# Antibody substitutions against a Lactobacillus glucitol/sorbitol porter component

The target is the PTS family glucitol/sorbitol porter component IIA from Lactobacillus.

Target sequence: MKWKAKILEVGKQAIDPRENIIIMFGNNATDELMNVSVIQEFDKDNSLDNFIFEKGDQVKINDHLYKALGAGRLVADDMKEMGHVTLVFIDQVPEQLMKNAIYLQKSDEETIPNFKVNDEIEYIHGEELN

Starting antibody Fv, with heavy (HC) and light (LC) chains each numbered sequentially: VH: QVQLVQSGAEVKKPGASVKVSCKASGYTFTDYYIHWVRQAPGQGLEWMGNIDLKSGKTNYAEKFKNRVTMTRDTSISTAYMELSRLRSDDTAVYYCARSEGTTRFEYWGQGTLVTVSS VL: DIVMTQSPLSLPVTPGEPASISCRSSQNLEKLNGVLLIEWYLQKPGQSPQLLIYKLFVRASGVPDRFSGSGSGTDFTLKISRVEAEDVGVYYCFQGLTKPKTFGQGTKVEIK

The predicted pose of the binder on its target:
């Protein structure tokens, strides 16, 4: 299963290349949240009612595919209710996960995504190769 | 180097207005926000509002919305906060603080003491 | 308004000892937008506030690694692994998720 979104807006404080965290939020975010978030809008044909995401799933940002090293227990609920998830780009997962975060594998040599308006993000659950 | 230099201390009577200035240097003034934060004597910090220095758009805490005006003059890299209908409980040090947006107050002015007394 | 409640309000320390300051929000900030907007400020005696920590745990430029932030939900903590004399002052937690943005009431750290 997969859920595809288009980037509508990138907040002024949403992305700092020295950091490893990007906050994704739906288009109903408050002004404060919009300033620190990347605003995503899912296709109307992709209902979030069945959204599931867990360790081993994948996130595709434009042409780059990231493997999830872990996912917090509130990710599915926050995505369904608000279009919200925190993306954490790391090479080693912490022992305790933030409840609303997806941990995406990234080497220290790579930079975090520099989202732009009209970029695409896909959340991919399950094995599609079989 | 980034500096925010505020206007000097003021003594006002109840019912008057005060306008505090905050002159910026060492960076591109219009790329940032200025937030105003006050501190009553012996008390904590209270956020009052902010201004986007490029657009001039403001956001005020509801408590101050009908009494505060935040402005800027981009030609002299200066932000202003004006508080009207002063009361004795408006006695405080008023700070300006720079942010890239809505959070992370990385640079602060020296503060301006405003005393409101009969 | 979101109320940020700090504990303790006064924290006498001996140099070289650890210190820990708690901050509790009146609402679950993780549910609203996660705790990443939690910040900590230090106001040294006679000075303006200075940013120590933002996004819960990220140290601001020039802040020593003896300062660390953590928390989730409603409970947030600033730790100083070994207090130095220059660390005295009033510490404030801060949330920027809502309007108004709100500070805690402050924790005064002083040498006993």
């Amino acid at each position: 299963m997969k859920w595809k979104a288009k980037i509508l807006e990138v907040g002024k404080q949403a992305i700092d290349p020295r950091e490893n965290i990007i906050i994704m939020f739906g288009n109903n975010a408050t002004d404060e949240l919009m300033n620190v978030s990347v605003i995503q809008e899912f296709d109307k044909d992709n209902s979030l009612d069945n959204f599931i995401f867990e360790k081993g799933d994948q996130v595709k940002i434009n042409d780059h595919l990231y493997k999830a090293l872990g996912a917090g227990r509130l990710v599915a609920d926050d995505m369904k209710e608000m279009g919200h998830v925190t993306l954490v780009f790391i090479d080693q997962v912490p022992e305790q996960l933030m409840k609303n975060a997806i941990y995406l594998q990234k080497s220290d040599e790579e930079t975090i995504p520099n989202f732009k308006v009209n970029d695409e993000i896909e959340y991919i659950h399950g094995e599609e190769l079989n | 180097q980034v500096q925010l230099v505020q206007s000097g201390a003021e003594v006002k009577k109840p019912g008057a207005s005060v306008k505090v200035s905050c002159k910026a240097s060492g960076y591109t003034f219009t790329d940032y926000y200025i937030h105003w934060v006050r501190q009553a004597p012996g008390q904590g910090l209270e956020w009052m509002g902010n201004i986007d220095l490029k657009s001039g758009k403001t956001n005020y805490a509801e408590k101050f919305k009908n009494r505060v005006t935040m402005t800027r003059d981009t030609s002299i890299s200066t932000a202003y906060m004006e508080l009207s209908r002063l009361r004795s409980d408006d006695t405080a040090v008023y700070y300006c603080a720079r942010s890239e947006g809505t959070t992370r107050f990385e640079y602060w002015g020296q503060g301006t003491l405003v005393t409101v007394s009969s | 308004d979101i109320v940020m409640t700090q504990s303790p309000l006064s924290l006498p320390v001996t140099p070289g000892e650890p210190a820990s300051i708690s901050c509790r929000s009146s609402q679950n900030l993780e549910k609203l937008n996660g705790v990443l907007l939690i910040e900590w400020y230090l106001q040294k005696p006679g000075q303006s506030p200075q940013l120590l920590i933002y996004k819960l745990f990220v140290r601001a430029s020039g802040v020593p690694d003896r300062f660390s932030g953590s928390g989730s939900g409603t409970d947030f903590t600033l730790k100083i692994s070994r207090v130095e004399a220059e660390d005295v002052g009033v510490y404030y937690c801060f949330q920027g998720l809502t309007k108004p943005k709100t500070f805690g009431q402050g924790t005064k750290v002083e040498i006993k």

All structures and outcomes here come from computed predictions, not from measurements.

Mutant 1. LC L36→H with LC T98→D is flagged for a large predicted affinity loss. In the starting design, which is the first parent, LC L36 in CDR-L1 rests against target I21 and I23, while LC T98 in CDR-L3 grazes target E32. The mutant cannot be placed reliably on the target. A polar histidine may suit the isoleucines poorly, and aspartate may repel the glutamate, but the effects cannot be separated.

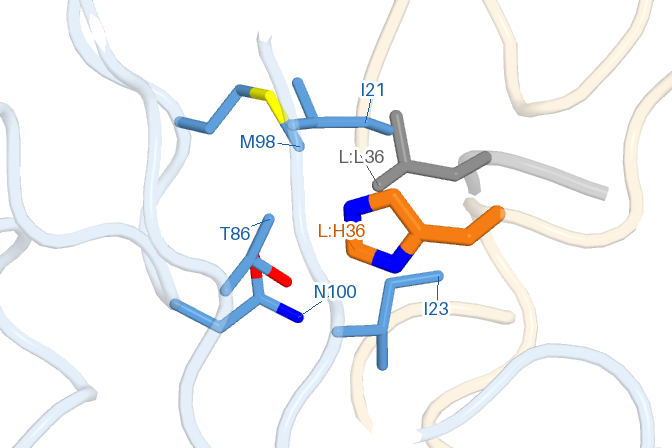
LC L36→H near target I21, I23 and T86, with the old side chain gray, the new one orange and target residues blue. Dashes in these pictures mark polar contacts in a single prediction; a bond that most other predictions lack is treated as absent in the text.

Mutant 2. With HC R104→I introduced, predicted affinity rises. This CDR-H3 arginine only skims target Q13, D16 and E19, forming no salt bridge with either acid. Isoleucine keeps just a faint contact with target Q13, but HC S99 gains a hydrogen bond to that glutamine, and LC Y54 and K55 settle against target E19 and I21, respectively. The benefit therefore seems indirect, with a shorter side chain letting its neighbors fit better. This mutant becomes the parent.

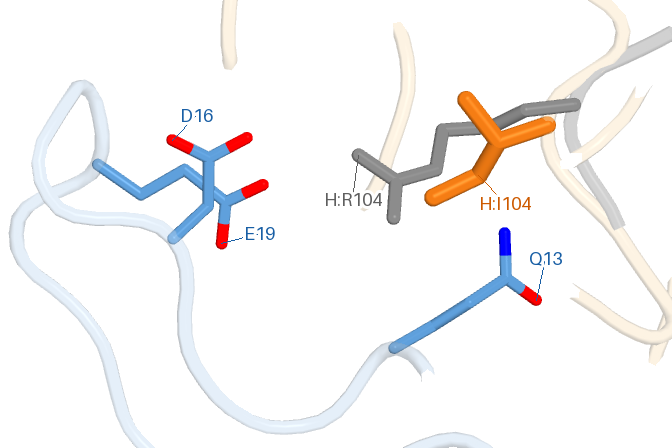
HC R104→I beside target Q13, D16 and E19.

Mutant 3. For LC G34→R, the computed call is weaker binding than the parent. The CDR-L1 glycine hardly meets target N100. Arginine forms salt bridges with target D78 and E81, lies against target M82 and makes a backbone hydrogen bond to target N100, while LC V35 picks up target L33. These contacts look favorable and do not explain the loss. The parent is kept.

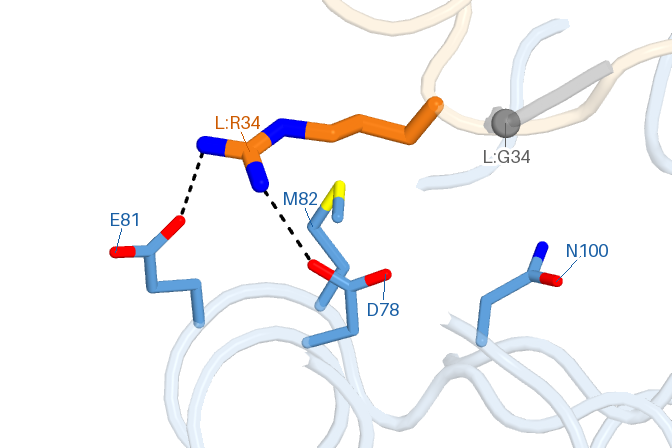
LC G34→R with target D78, E81, M82 and N100.

Mutant 4. If HC E100→Y and LC G34→R are tested together, they are expected to come out far ahead of the parent. HC E100 leans on target Q13, whereas tyrosine lies against target K12 and makes a backbone hydrogen bond to it. LC R34 again engages target D78, E81 and N100. New backbone hydrogen bonds join HC D31 to target K12 and HC T102 to target N35, and LC L32 meets target L33. The HC S99 bond to target Q13 and an LC E30 salt bridge to target K99 disappear. Only the tyrosine distinguishes this design from mutant 3, so it helps when LC R34 is present, perhaps by seating CDR-H3 better. Both substitutions pass into the new parent.

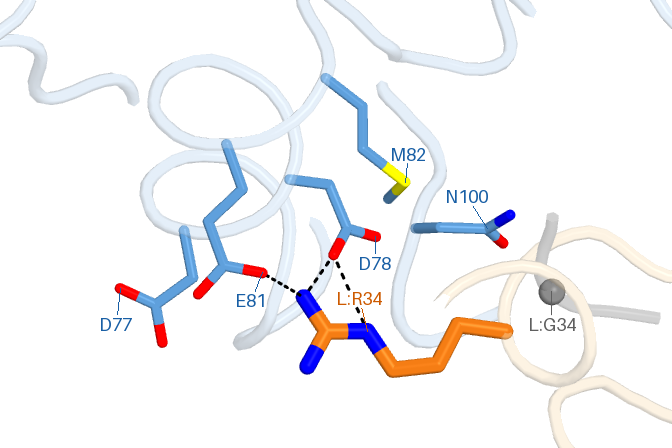
LC G34→R among target D77, D78, E81, M82 and N100.

Mutant 5. HC E106→D with LC R34→A draws a flag for a large loss of modelled affinity. Neither acid at HC 106 holds a contact with the target. Alanine gives up the arginine's salt bridges and backbone hydrogen bond and merely brushes target M82, while LC L32 and V35 lose their hold on target L33. Shortening the arginine is the likelier cause, though the pair does not isolate it. Neither substitution is kept.

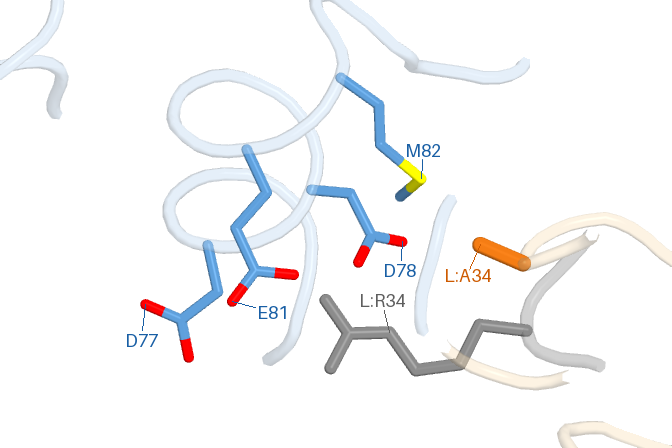
LC R34→A near target D77, D78, E81 and M82.

Mutant 6. With HC Y100→E and LC R34→K introduced, predicted affinity falls sharply. Glutamate returns from target K12 to Q13, and the backbone hydrogen bonds that HC D31 and T102 gained in mutant 4 are lost. Lysine bridges to target E81, rests on target F25 and M82 and makes a backbone hydrogen bond to target H84, but lacks the bridge to target D78. A positive charge at LC 34 is evidently not enough in this combination, and the parent stands.

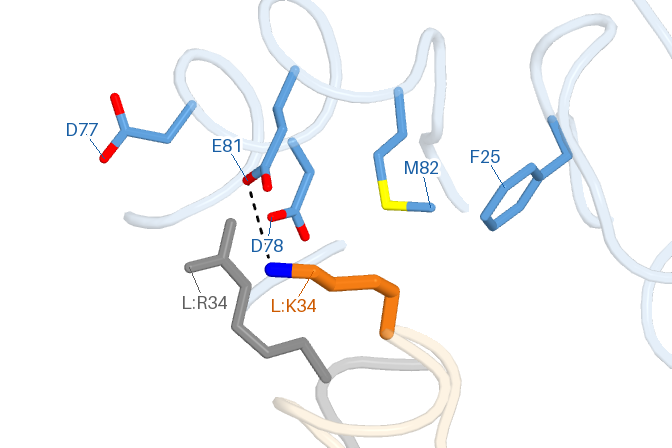
LC R34→K with target F25, D78, E81 and M82.

Mutant 7. For HC Y100→W with HC T103→S, the computed call is much weaker binding. Tryptophan keeps the contacts with target K12, adds a hydrogen bond to its backbone and extends onto target Q13. Serine preserves the threonine's backbone hydrogen bond to target Q13. LC L32 slips off target L33, but the contacts hardly account for so large a drop. The pair is discarded.

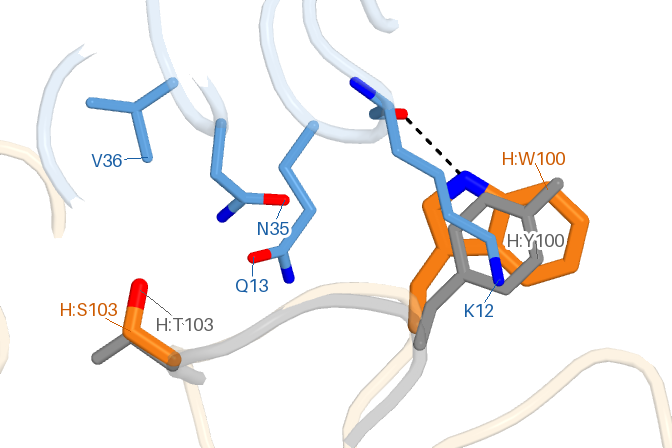
HC Y100→W and HC T103→S near target K12, Q13, N35 and V36.

Mutant 8. Tested alone, HC Y100→W is expected to come out about level with the parent. Tryptophan makes the same contacts as in mutant 7, and LC L97 gains packing against target V36. Either aromatic ring appears to suit target K12, whose long side chain offers a nonpolar surface. The comparison also points to HC T103→S as the liability in mutant 7, at least alongside tryptophan; threonine's methyl group may help shape the loop. The parent keeps its tyrosine.

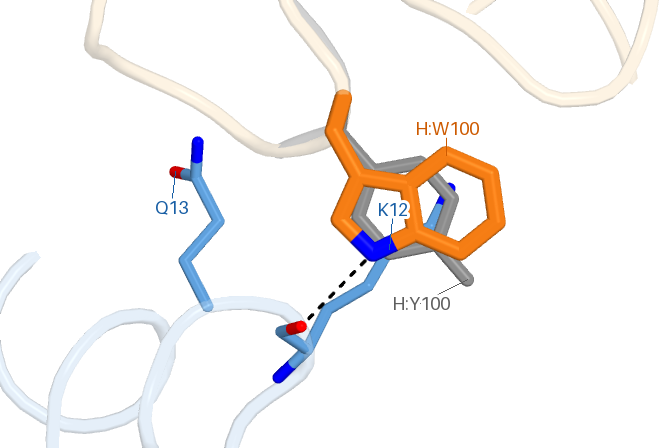
HC Y100→W beside target K12 and Q13.

Mutant 9. HC G101→R with LC L32→D is flagged for a steep predicted affinity loss. The glycine sits lightly against target K12, Q13 and N35. Arginine presses on target N35, the pose shifts, and backbone hydrogen bonds from HC D31 and Y100 to target K12 and from HC T102 to target Q13 break. Aspartate abandons the leucine's nonpolar contact with target L33. New contacts, including a hydrogen bond from HC Y32 to target K12, do not compensate. Either substitution could be responsible, and neither is retained.

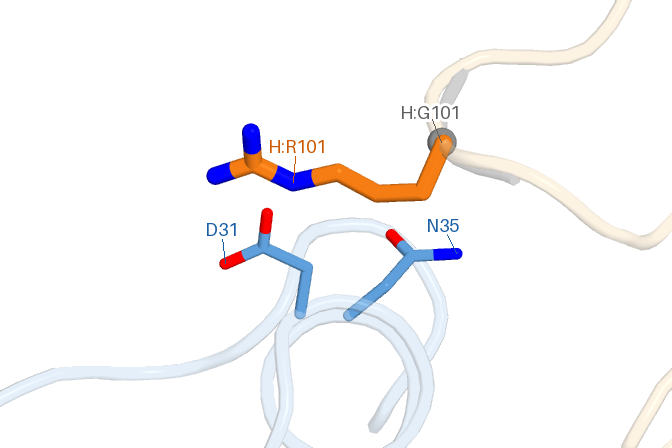
HC G101→R near target D31 and N35, with the old binder laid onto the new pose.

Mutant 10. With HC G101→S introduced, modelled affinity drops far below the parent's. No dependable pose emerges, so the serine's contacts are unknown. Since even a small side chain is costly here, glycine may supply a backbone shape or close approach that CDR-H3 needs beside target K12, Q13 and N35. The glycine stays.

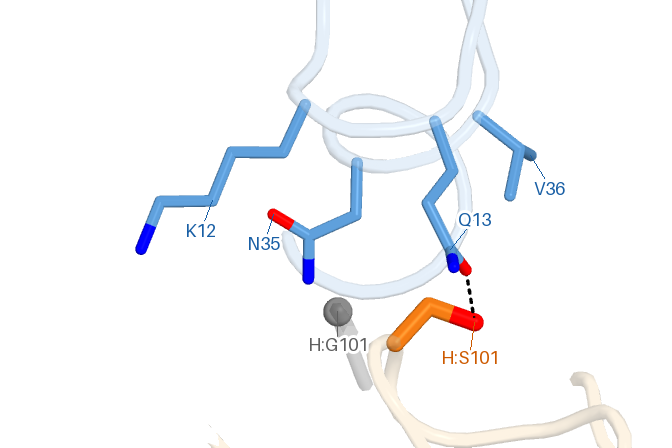
HC G101→S with target K12, Q13, N35 and V36.

Mutant 11. For HC Y100→E with LC R34→L, the prediction is greatly weakened binding. Glutamate retains a backbone hydrogen bond to target K12 but not the ring's packing, and HC T102 loses its backbone bond to target N35. Leucine cannot form salt bridges and finds no lasting contact. Both changes plausibly contribute, and the parent is unchanged.

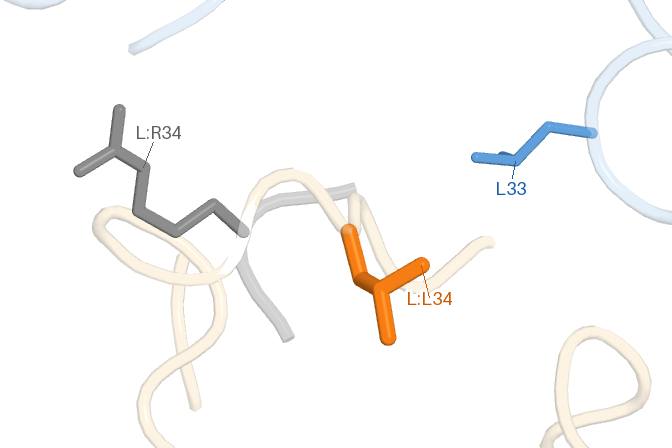
LC R34→L near target L33, with the old binder superimposed on the new pose.

Mutant 12. If LC F57→L is tested, it is predicted to roughly match the parent. The CDR-L2 phenylalanine covers target I21, V88 and M98. Leucine holds only target I21, while LC V35 gains contact with target M82. A smaller hydrophobic side chain seems sufficient on this patch, but it brings no advantage and is not adopted.

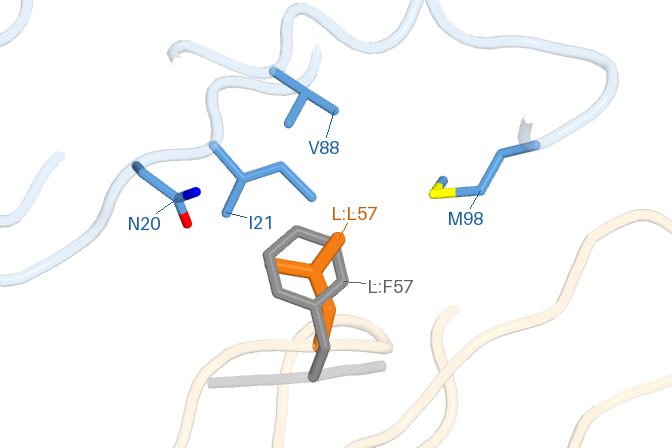
LC F57→L with target N20, I21, V88 and M98.

Mutant 13. HC Y100→D raises a flag for a large computed affinity loss. Aspartate sits against target Q13 instead of K12. The effect reaches CDR-L1, where LC R34 loses its salt bridge to target E81, and LC L32 and V35 leave target L33 and H84, respectively. An acid might seem a natural partner for a lysine, yet aromatic packing appears to serve better and may steady both chains. The tyrosine remains.

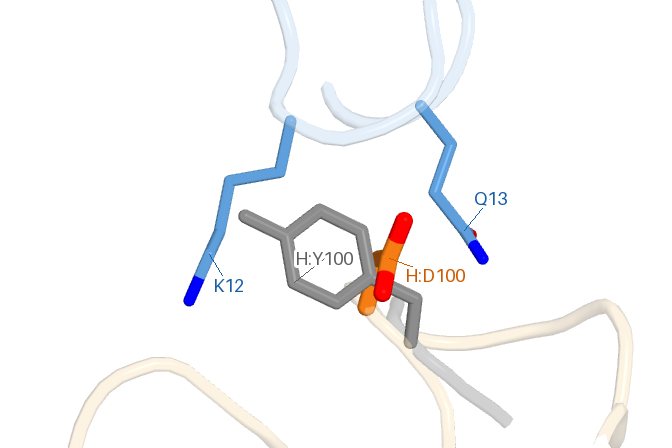
HC Y100→D beside target K12 and Q13.

Mutant 14. With LC R34→I introduced, predicted affinity falls steeply. Isoleucine trades the links to target D78, E81 and N100 for contact with target L33, and the pose shifts. LC L36 gains target I23 and T86, but LC L32 and V35 lose packing. This single substitution shows that arginine matters in the HC Y100 parent, probably because its reach and charge tie CDR-L1 to the acidic helix. The arginine is kept.

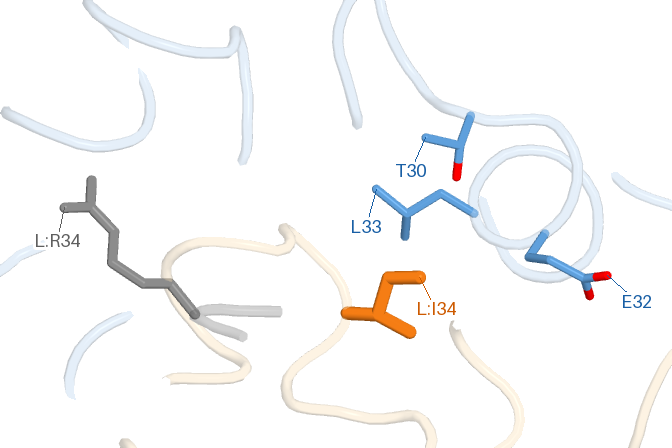
LC R34→I near target T30, E32 and L33, with the old binder overlaid on the new pose.

Mutant 15. For LC K55→Y, the modelled call is far weaker binding. The CDR-L2 lysine forms a salt bridge with target E19, donates a hydrogen bond to the backbone of target Q13 and lies along target E19 and I21. The mutant has no trustworthy pose. Tyrosine lacks the charge and may be too broad for the space, so the parent carries on.

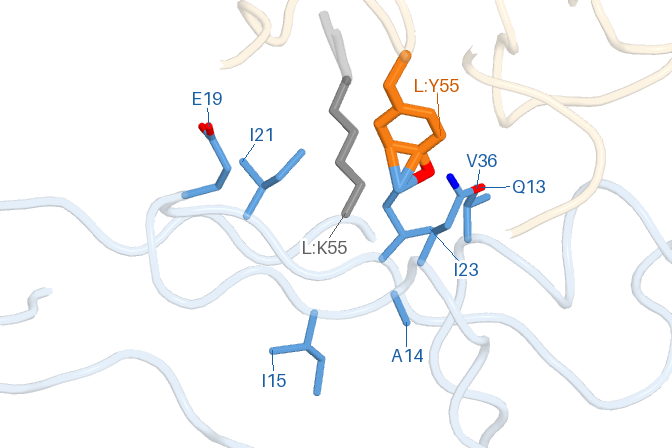
LC K55→Y among target Q13, E19, I21 and I23.

Mutant 16. If LC R34→K and LC L97→Y are tested together, they are expected to trail the parent. Lysine, unlike in mutant 6, makes no stable target contact. In CDR-L3, tyrosine settles against target E32, L33 and V36, which leucine only grazes, and HC G101 gains a backbone hydrogen bond to target Q13. These gains may partly offset the missing salt bridges, but neither substitution is tested alone. Neither is carried forward.

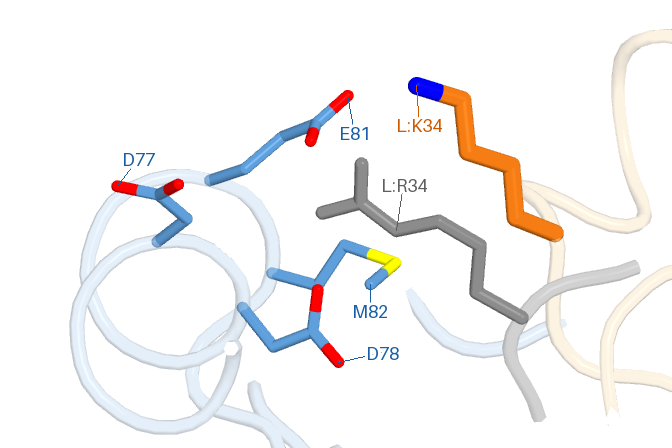
LC R34→K near target D77, D78, E81 and M82.

The best design overall is mutant 4, which carries HC E100→Y, HC R104→I and LC G34→R. It is predicted to bind far better than the starting antibody, and its interface is modelled with confidence.

Final sequence: VH: QVQLVQSGAEVKKPGASVKVSCKASGYTFTDYYIHWVRQAPGQGLEWMGNIDLKSGKTNYAEKFKNRVTMTRDTSISTAYMELSRLRSDDTAVYYCARSYGTTIFEYWGQGTLVTVSS VL: DIVMTQSPLSLPVTPGEPASISCRSSQNLEKLNRVLLIEWYLQKPGQSPQLLIYKLFVRASGVPDRFSGSGSGTDFTLKISRVEAEDVGVYYCFQGLTKPKTFGQGTKVEIK

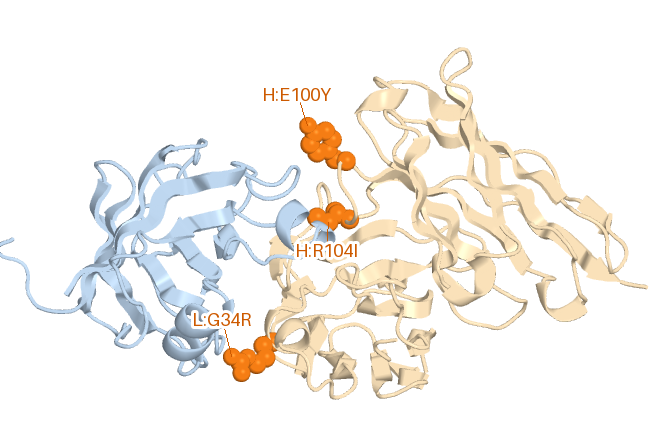
The whole final complex, with the target pale blue, the binder pale orange and side chains that differ from the start as orange spheres.

Against this target, the predictions favor a CDR-H3 that fits closely along target K12, Q13 and N35. That means tyrosine or tryptophan at HC 100, glycine at HC 101, and the backbone hydrogen bonds of HC T102 and T103. Isoleucine is preferred to arginine at HC 104, despite making little contact itself.

On the light chain, they favor long, positive side chains facing the target's acids: LC K55 at target E19, and LC R34 at target D78 and E81. The arginine depends on context, since it is a setback with HC E100 but valuable with HC Y100. Nonpolar packing completes the interface, with LC L32, V35 and L37 covering the target surface around I23, F25, L33 and V36, and phenylalanine or leucine at LC 57 meeting target I21.

The predictions argue against acids at HC 100, added bulk at HC 101, tyrosine at LC 55, serine at HC 103 (seen only with HC W100), and replacing LC R34 once HC Y100 is in place. Polar replacements for LC L32 and L36 are also suspect, although each appears only in a paired substitution.